The target is an intein C-terminal splicing domain-containing protein from Actinomycetes, or possibly one domain of it. The binding site spans two helical stretches and the strands and loops beside them, and the binder is an antibody Fv.

Target sequence: MTVDAVHTYYVLAGDTPILVHNCGVAPNVTESGLDHSFDRHAQQWFGGQPTRAANMAEWRSIIERAAGSSKVIPWSSGSAKTWAYVSRIDGKWFVAQFDRATGDLVTAFVPNNGQISAMLRLMGQ

Starting design: VH: EVQLVESGGGLVQPGGSLRLSCAASGFTISDYDMHWVRQAPGKGLEWVGALFSTGDAYYNSNLKSRFTISRDTSKNTVYLQMNSLRAEDTAVYYCARETDRFDPGDLDYWGQGTLVTVSS VL: DIQMTQSPSSLSASVGDRVTITCRASESISSYLSWYQQKPGKAPKLLIYNANSLQSGVPSRFSGSGSGTDFTLTISSLQPEDFATYYCKQDYKMQMTFGQGTKVEIK

A model of the two together, with the target as the first chain:
Amino acid sequence: MTVDAVHTYYVLAGDTPILVHNCGVAPNVTESGLDHSFDRHAQQWFGGQPTRAANMAEWRSIIERAAGSSKVIPWSSGSAKTWAYVSRIDGKWFVAQFDRATGDLVTAFVPNNGQISAMLRLMGQ
Amino acid sequence: EVQLVESGGGLVQPGGSLRLSCAASGFTISDYDMHWVRQAPGKGLEWVGALFSTGDAYYNSNLKSRFTISRDTSKNTVYLQMNSLRAEDTAVYYCARETDRFDPGDLDYWGQGTLVTVSS
Amino acid sequence: DIQMTQSPSSLSASVGDRVTITCRASESISSYLSWYQQKPGKAPKLLIYNANSLQSGVPSRFSGSGSGTDFTLTISSLQPEDFATYYCKQDYKMQMTFGQGTKVEIK
């Protein structure tokens, strides 16, 4: 791809959304982020009891695909500040969160309907 | 307001089966991940398993194959099917809702629980 | 499984006391830890999530701290309604585990 997509999204200043452009910290799919996200959330994607041997390569691939998304929103959980990359992959919503300062993978998951609604509001939908 | 009401507990013999119900109001259960947590008399809390908003379930590895979590969305109700019950399954069984915060795991609403007693 | 060890198992305290309860994980759980309060005959109630964030409706005398393996719950000035059992829980992995509980009793 010869031109990077411009990512435009809203952040909240208190309760007020503010339009921002992509901040440019490249997402970094770290092993610690893969391990956590797999152990916590992989079953949301694969069902059953996924294993590293059978499923980690696909899990990594899905997260890497999500990191290419042009749909990026700021999201925090407690003290963690992240960029959340929002995708539709194989007909399902998928979210990968990367630390805003380092770009390191924090987590990834299949959002529930309440989370989808919140994401769409932040993206101006 | 969010409410969860468990029912179906009672006395059952070892080797028996029992189905617990968790009726939800104030939210749609298929929008959230729903959990079962149990507490033996005088003991701590033990996670039993979860039913994801997708409809897939995941179980405590120490309890697998004996318990099944399902739902009926038309009744807004989650079920815990317990088979091959043992005396150590005697506990209060709680239904709990997982929060919708990003990267969640917190159980923000709980029912009052239903007692299961497994005894000869 | 990640084992969660609470300390102490029980304590006796007076109204107005500062109470500290600790929770140690057998491996790093980052900040994926929550604290619950349970009164006799009642369901647990969420107090603290993400190690240090106060749940809505919970009094500000409750606070949490820590990350990695060592976490604390602090009650700055114990009130009569705070006599209960307190549990920590990790959700770093889907196989969630609770601490064994800390019972706070009136002296």

Every structure and outcome here is computed, and nothing has been measured. Numbering runs sequentially along each chain. Antibody residues are marked heavy or light, and unmarked residues belong to the target. Each round is compared with the baseline, the best design so far.

Problem: What does heavy Phe102Leu + Gly105Leu, in CDR-H3, do to the starting design?

Solution: The pair is expected to enhance affinity and becomes the baseline. Heavy Phe102 lay against a largely hydrophobic patch including Trp75, Phe109 and Met119, where leucine keeps only Trp75. Heavy Leu105, however, packs against Arg40, which glycine hardly reached. Arg40 also trades its salt bridge with heavy Glu98 for bridges to heavy Asp103 and light Asp91. Enclosing this arginine may outweigh the lost packing.

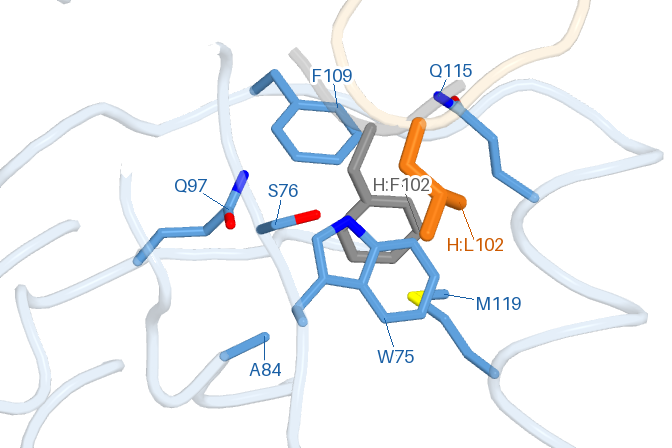
Heavy Phe102Leu near Trp75, Phe109 and Met119, with the old side chain gray, the new one orange and target residues blue. The close-ups each come from a single predicted structure, whose polar contacts are dashed; only those that persist from model to model count as bonds in the text.

Problem: How does light Asp91Leu + Lys93Arg fare in CDR-L3?

Solution: This is a far poorer predicted binder. Light Asp91 formed a salt bridge with Arg40, and light Lys93 with Asp39. The mutant cannot be placed reliably, so its contacts are unknown. Arginine keeps the positive charge, making the lost acid the likelier cause, though the mutations are not tested separately.

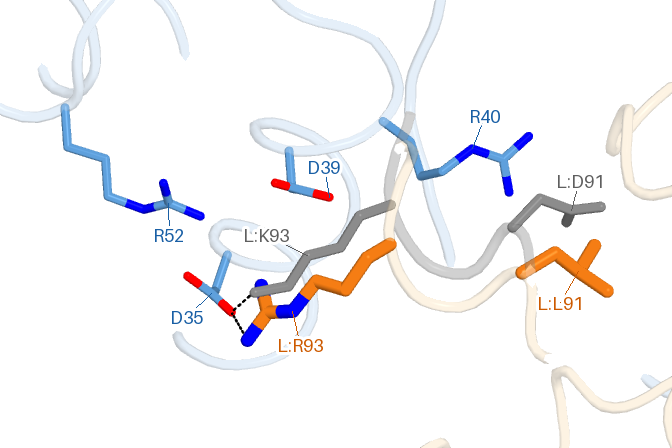
Light Asp91Leu + Lys93Arg near Asp39 and Arg40.

Problem: What follows from light Ser30Asp, in CDR-L1?

Solution: It is expected to enhance affinity and is carried forward. Serine had no lasting contact, whereas aspartate hydrogen-bonds to the side chain and backbone of Ser79. Light Ser31 also gains a bond to the Gly78 backbone. The carboxylate, a good hydrogen-bond acceptor, appears to secure this target loop.

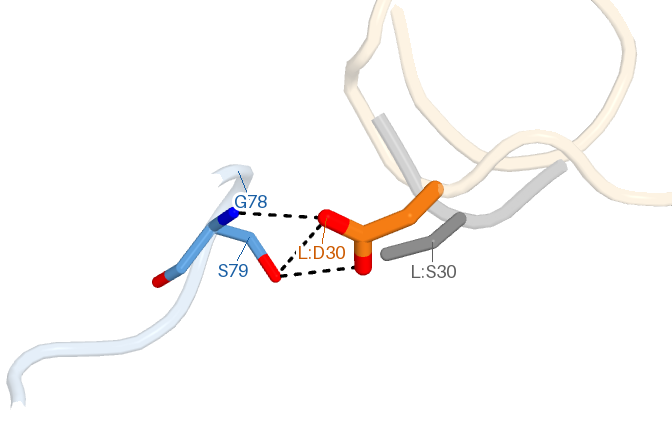
Light Ser30Asp beside Gly78 and Ser79.

Problem: What happens with heavy Asp100Gln + light Asn50Thr + light Met94Ile?

Solution: The combination is expected to reduce affinity sharply. In CDR-H3, heavy Gln100 adds a hydrogen bond to Asn112. But in CDR-L2, light Thr50 loses asparagine's bond to the Gly78 backbone, and in CDR-L3, light Ile94 misses Gln44, which methionine touched. These shorter, branched side chains may lack the reach, but the blame cannot be divided.

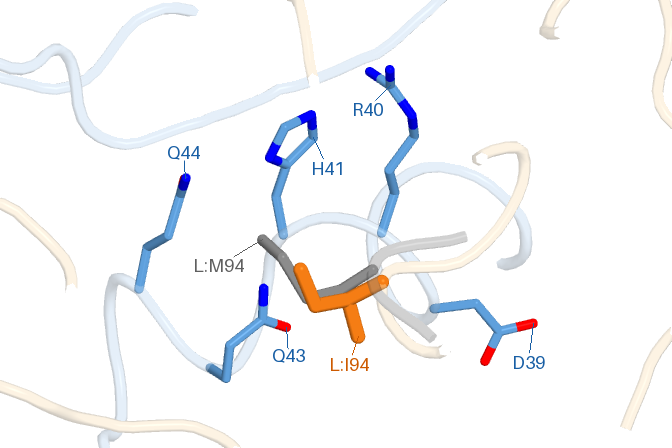
Light Met94Ile near Asp39, Arg40, Gln43 and Gln44.

Problem: How does heavy Asp103Gly + heavy Pro104Glu + light Ser31Asn compare?

Solution: It is a better predicted binder and becomes the baseline. Heavy Gly103 gives up aspartate's links to Arg40, Ser77 and Gly78, but takes over the backbone bond to Arg40 from heavy Pro104. Heavy Glu104 bonds to Ser77 and, through its backbone, to Gln115. Light Asn31 and light Asp30 lose the bonds those positions made to the Gly78–Ser79 loop, while CDR-H1 gains contacts, including heavy Asp33 with Asn112. A more flexible CDR-H3 may let the heavy chain settle more favorably.

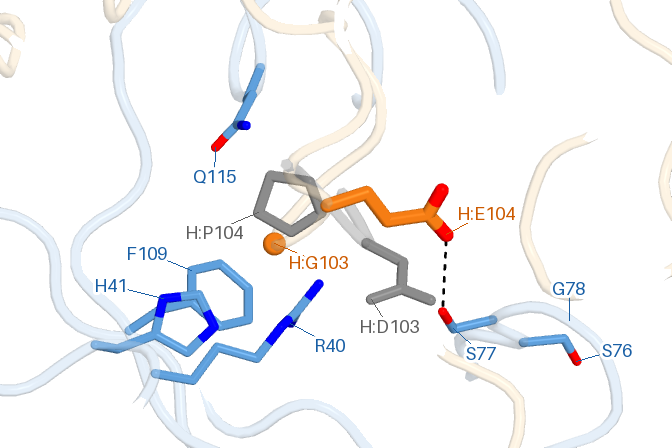
Heavy Asp103Gly + Pro104Glu among Arg40, Ser77 and Gln115.

Problem: What comes of heavy Gly103Leu + light Met94Ser?

Solution: The result is a much poorer predicted binder. Heavy Leu103 keeps the backbone bond to Arg40 and adds packing against Gln97 and Thr107. Light Ser94 replaces methionine's packing on Gln43 and Gln44 with hydrogen bonds to Gln43 and the Asp39 backbone. Elsewhere, heavy Asp33 releases Asn112 and heavy Glu98 releases Gln115, so the local gains may come at the cost of the wider fit.

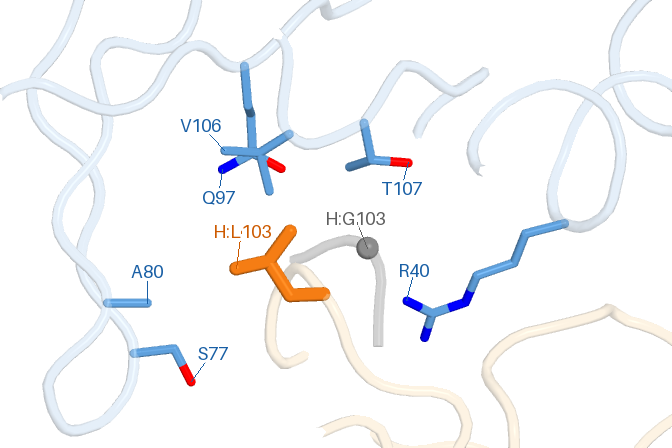
Heavy Gly103Leu near Arg40, Gln97 and Thr107, with the old binder overlaid on the new pose.

Problem: What is the effect of heavy Tyr32His, in CDR-H1?

Solution: Predicted affinity is essentially unchanged, and the baseline stays. Tyrosine rested on Gly114, which the smaller histidine only grazes, and heavy Asp100 loses its salt bridge to Arg121. Neither contact seems essential.

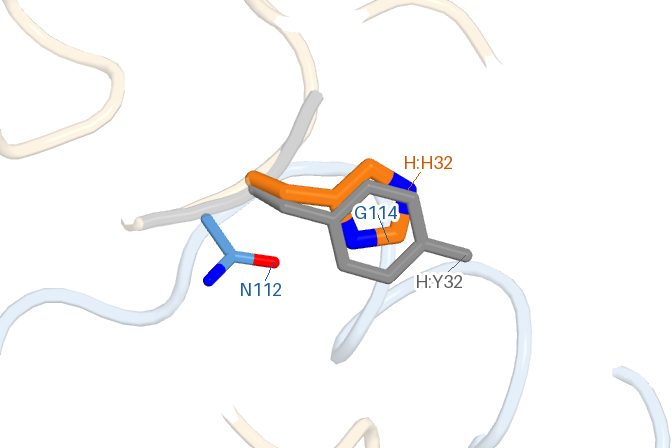
Heavy Tyr32His near Asn112 and Gly114.

Problem: Where does heavy Asp33Glu + Phe52Thr + Gly103Ser lead?

Solution: A large reduction in affinity is expected. The longer heavy Glu33 loses the bond to Asn112. In CDR-H2, heavy Thr52 touches Gln43 but not Gln44, where the phenylalanine ring covered both. Heavy Ser103 gains contacts with Gln97 and Phe109, yet heavy Glu98 again lets go of Gln115. Any of the three mutations could be responsible.

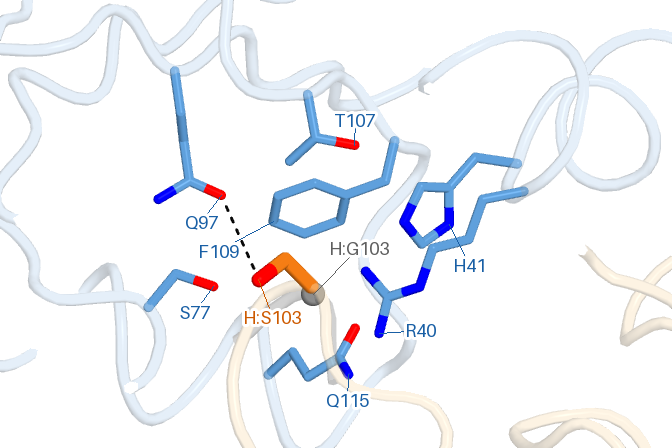
Heavy Gly103Ser near Arg40, Gln97 and Phe109.

Problem: What does light Tyr92His do in CDR-L3?

Solution: It is about as good a predicted binder as the baseline, which is retained. Histidine keeps tyrosine's packing and backbone bond with His36 and adds a further hydrogen bond to it. That bond may simply replace one to water.

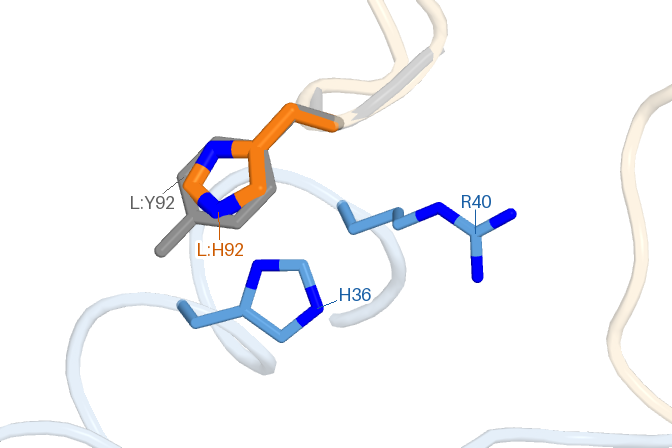
Light Tyr92His beside His36 and Arg40.

Problem: How does heavy Arg101Ser + light Met94Phe turn out?

Solution: These mutations are expected to reduce affinity greatly. Both positions keep their backbone bonds, heavy 101 to Gln115 and light 94 to Asp39. But light Phe94 misses Gln44, and the bonds from heavy Asp33 and heavy Glu98 disappear. A rigid ring may fit less well than flexible methionine, or the arginine may have supported CDR-H3.

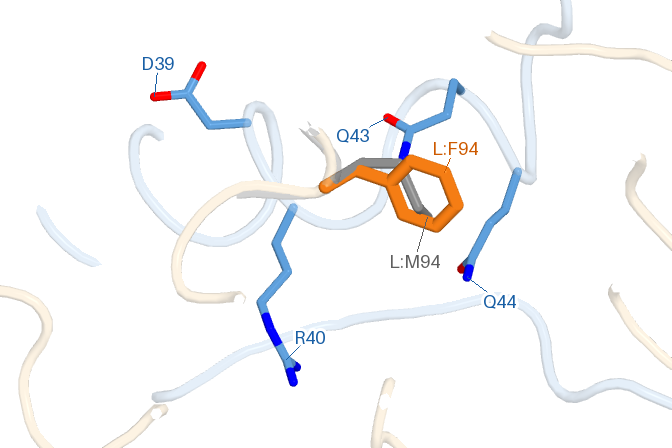
Light Met94Phe near Asp39, Arg40, Gln43 and Gln44.

Problem: What results from heavy Tyr32Glu + heavy Asp100Ala + light Tyr92Glu?

Solution: This design is a poorer predicted binder. Heavy Glu32 leaves Gly114, and heavy Ala100 loses aspartate's contacts with Ala118 and Arg121. Light Glu92 still touches and bonds to His36, but no longer through its backbone. The bonds from heavy Asp33 and heavy Glu98 also go, so several small losses may add up.

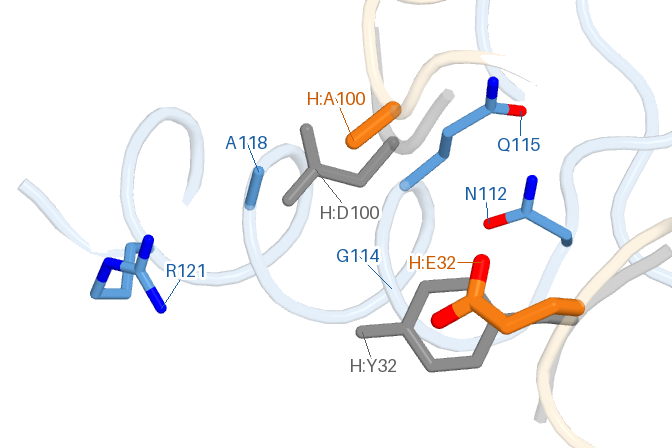
Heavy Asp100Ala + Tyr32Glu near Gly114, Ala118 and Arg121.

Problem: What does heavy Leu105Thr change in CDR-H3?

Solution: On its own, it is expected to reduce affinity substantially. Leucine packed against Arg40 and His41, whereas threonine offers only a hydrogen bond to Arg40, and heavy Asp33 loses Asn112. Nonpolar bulk seems to matter here, consistent with the gain in the round that replaced glycine.

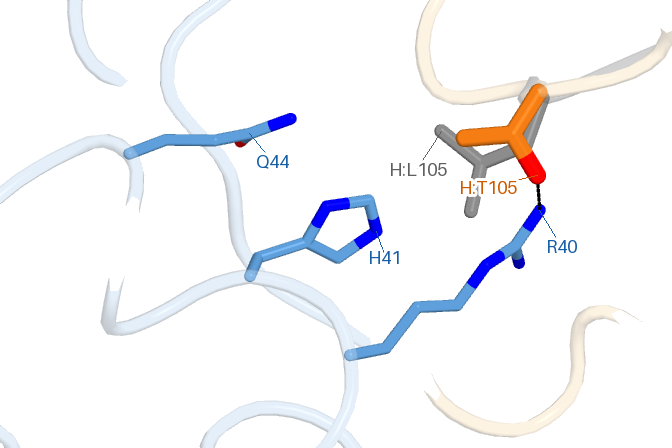
Heavy Leu105Thr near Arg40 and His41.

Problem: What if heavy Glu104Pro restores the starting residue?

Solution: The reversion is a far poorer predicted binder. Glutamate's bonds to Ser77 and Gln115 vanish, as do contacts from heavy Tyr32, heavy Asp33 and heavy Glu98. Proline has neither a carboxylate nor a backbone NH, and it restricts loop shape. Glutamate therefore probably contributed to the earlier gain, at least alongside heavy Gly103.

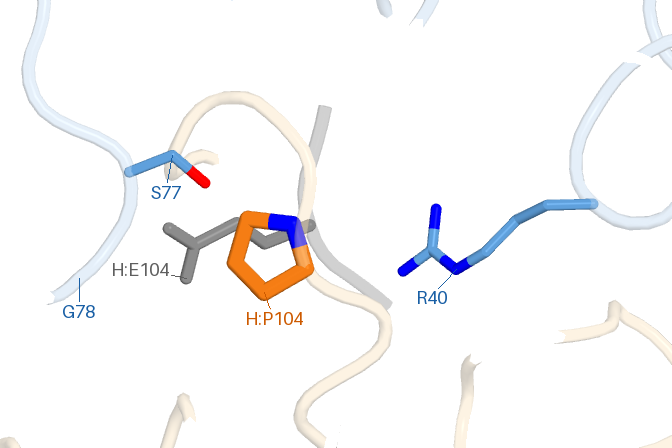
Heavy Glu104Pro near Arg40 and Ser77.

Problem: How does CDR-H1 respond to heavy Asp31Gln + Asp33Gln?

Solution: Expected affinity falls steeply. Heavy Gln31 keeps its packing and backbone bond with Asn113, but loses the side-chain bond there and the backbone bond to Gly114. Heavy Gln33 only brushes Asn112. Short acidic side chains appear to suit this asparagine pair better than longer neutral ones.

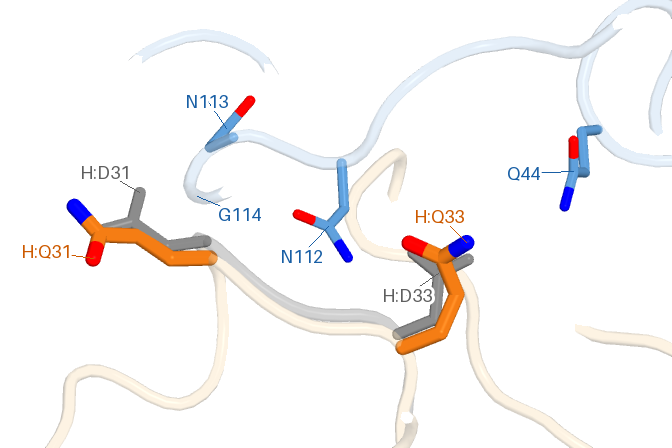
Heavy Asp31Gln + Asp33Gln near Asn112, Asn113 and Gly114.

Problem: What is the outcome of heavy Thr99His, in CDR-H3?

Solution: It is expected to reduce affinity. Both residues bond to Gln115 through the backbone, so the direct contacts do not explain the drop. Heavy Asp33 loses Asn112, hinting at an indirect disturbance.

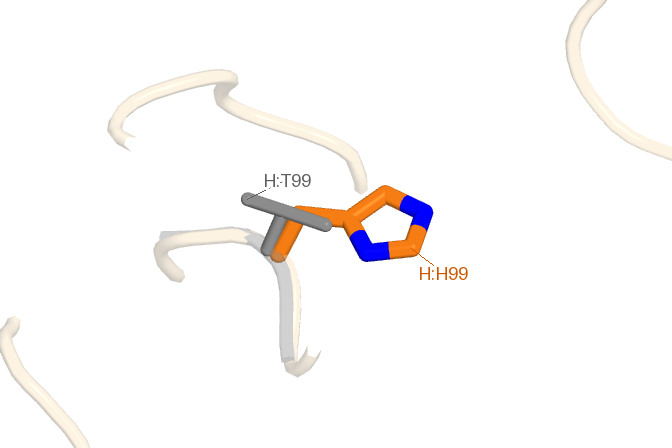
Heavy Thr99His, with no target residue near enough to show.

Problem: What difference does light Tyr92Phe make?

Solution: Expected affinity holds about steady, and the baseline stays. Phenylalanine preserves the packing and backbone bond with His36, so the tyrosine hydroxyl appears dispensable.

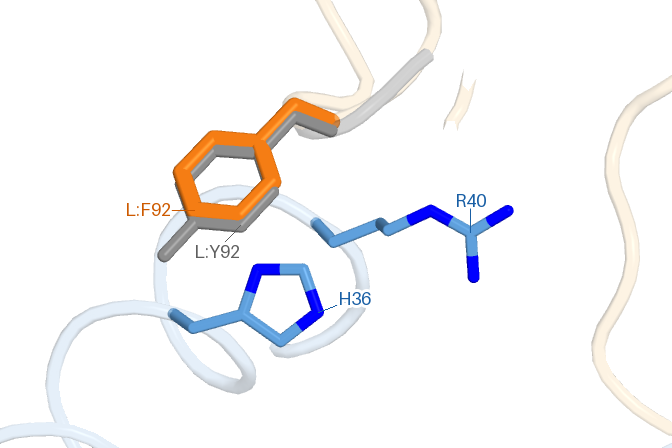
Light Tyr92Phe beside His36 and Arg40.

The best design is the baseline from round five, a far better predicted binder than the start, with a confidently modelled interface. It carries heavy Phe102Leu + Asp103Gly + Pro104Glu + Gly105Leu and light Ser30Asp + Ser31Asn.

Final design: VH: EVQLVESGGGLVQPGGSLRLSCAASGFTISDYDMHWVRQAPGKGLEWVGALFSTGDAYYNSNLKSRFTISRDTSKNTVYLQMNSLRAEDTAVYYCARETDRLGELDLDYWGQGTLVTVSS VL: DIQMTQSPSSLSASVGDRVTITCRASESIDNYLSWYQQKPGKAPKLLIYNANSLQSGVPSRFSGSGSGTDFTLTISSLQPEDFATYYCKQDYKMQMTFGQGTKVEIK

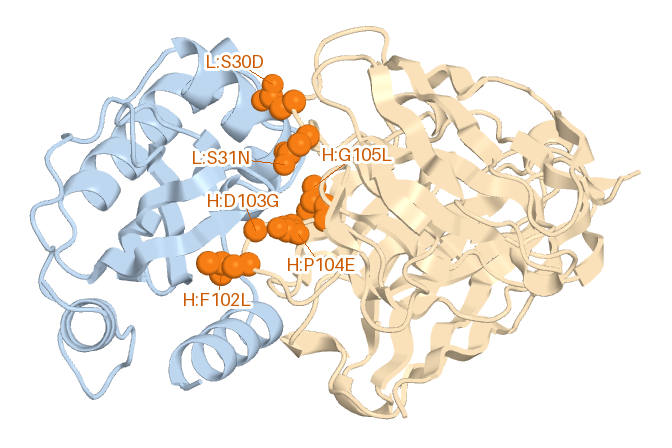
The final complex, with the target pale blue, the binder pale orange and side chains that differ from the start as orange spheres.

The predictions favor a binder that surrounds Arg40, with leucine at heavy 105, an acid at light 91 and a backbone bond from heavy Gly103. They favor glutamate at heavy 104 for Ser77 and Gln115, and short aspartates at heavy 31 and 33 for Asn113 and Asn112. Heavy Leu102 ends up covering the patch of Trp75, Phe109 and Met119, while heavy Phe52 and light Met94 cover Gln43 and Gln44, and light Lys93 pairs with Asp39. Aspartate at light 30 helps when introduced, although its bonds do not persist. Light 92 accepts each aromatic ring tried, and heavy 32 tolerates histidine.

The predictions most directly disfavor threonine at heavy 105, histidine at heavy 99 and a return to proline at heavy 104. Replacing heavy Gly103 or light Met94 also looks risky, though those replacements always come with other mutations. Above all, the models argue against gaining a local contact while loosening the heavy chain's hold on Asn112 and Gln115.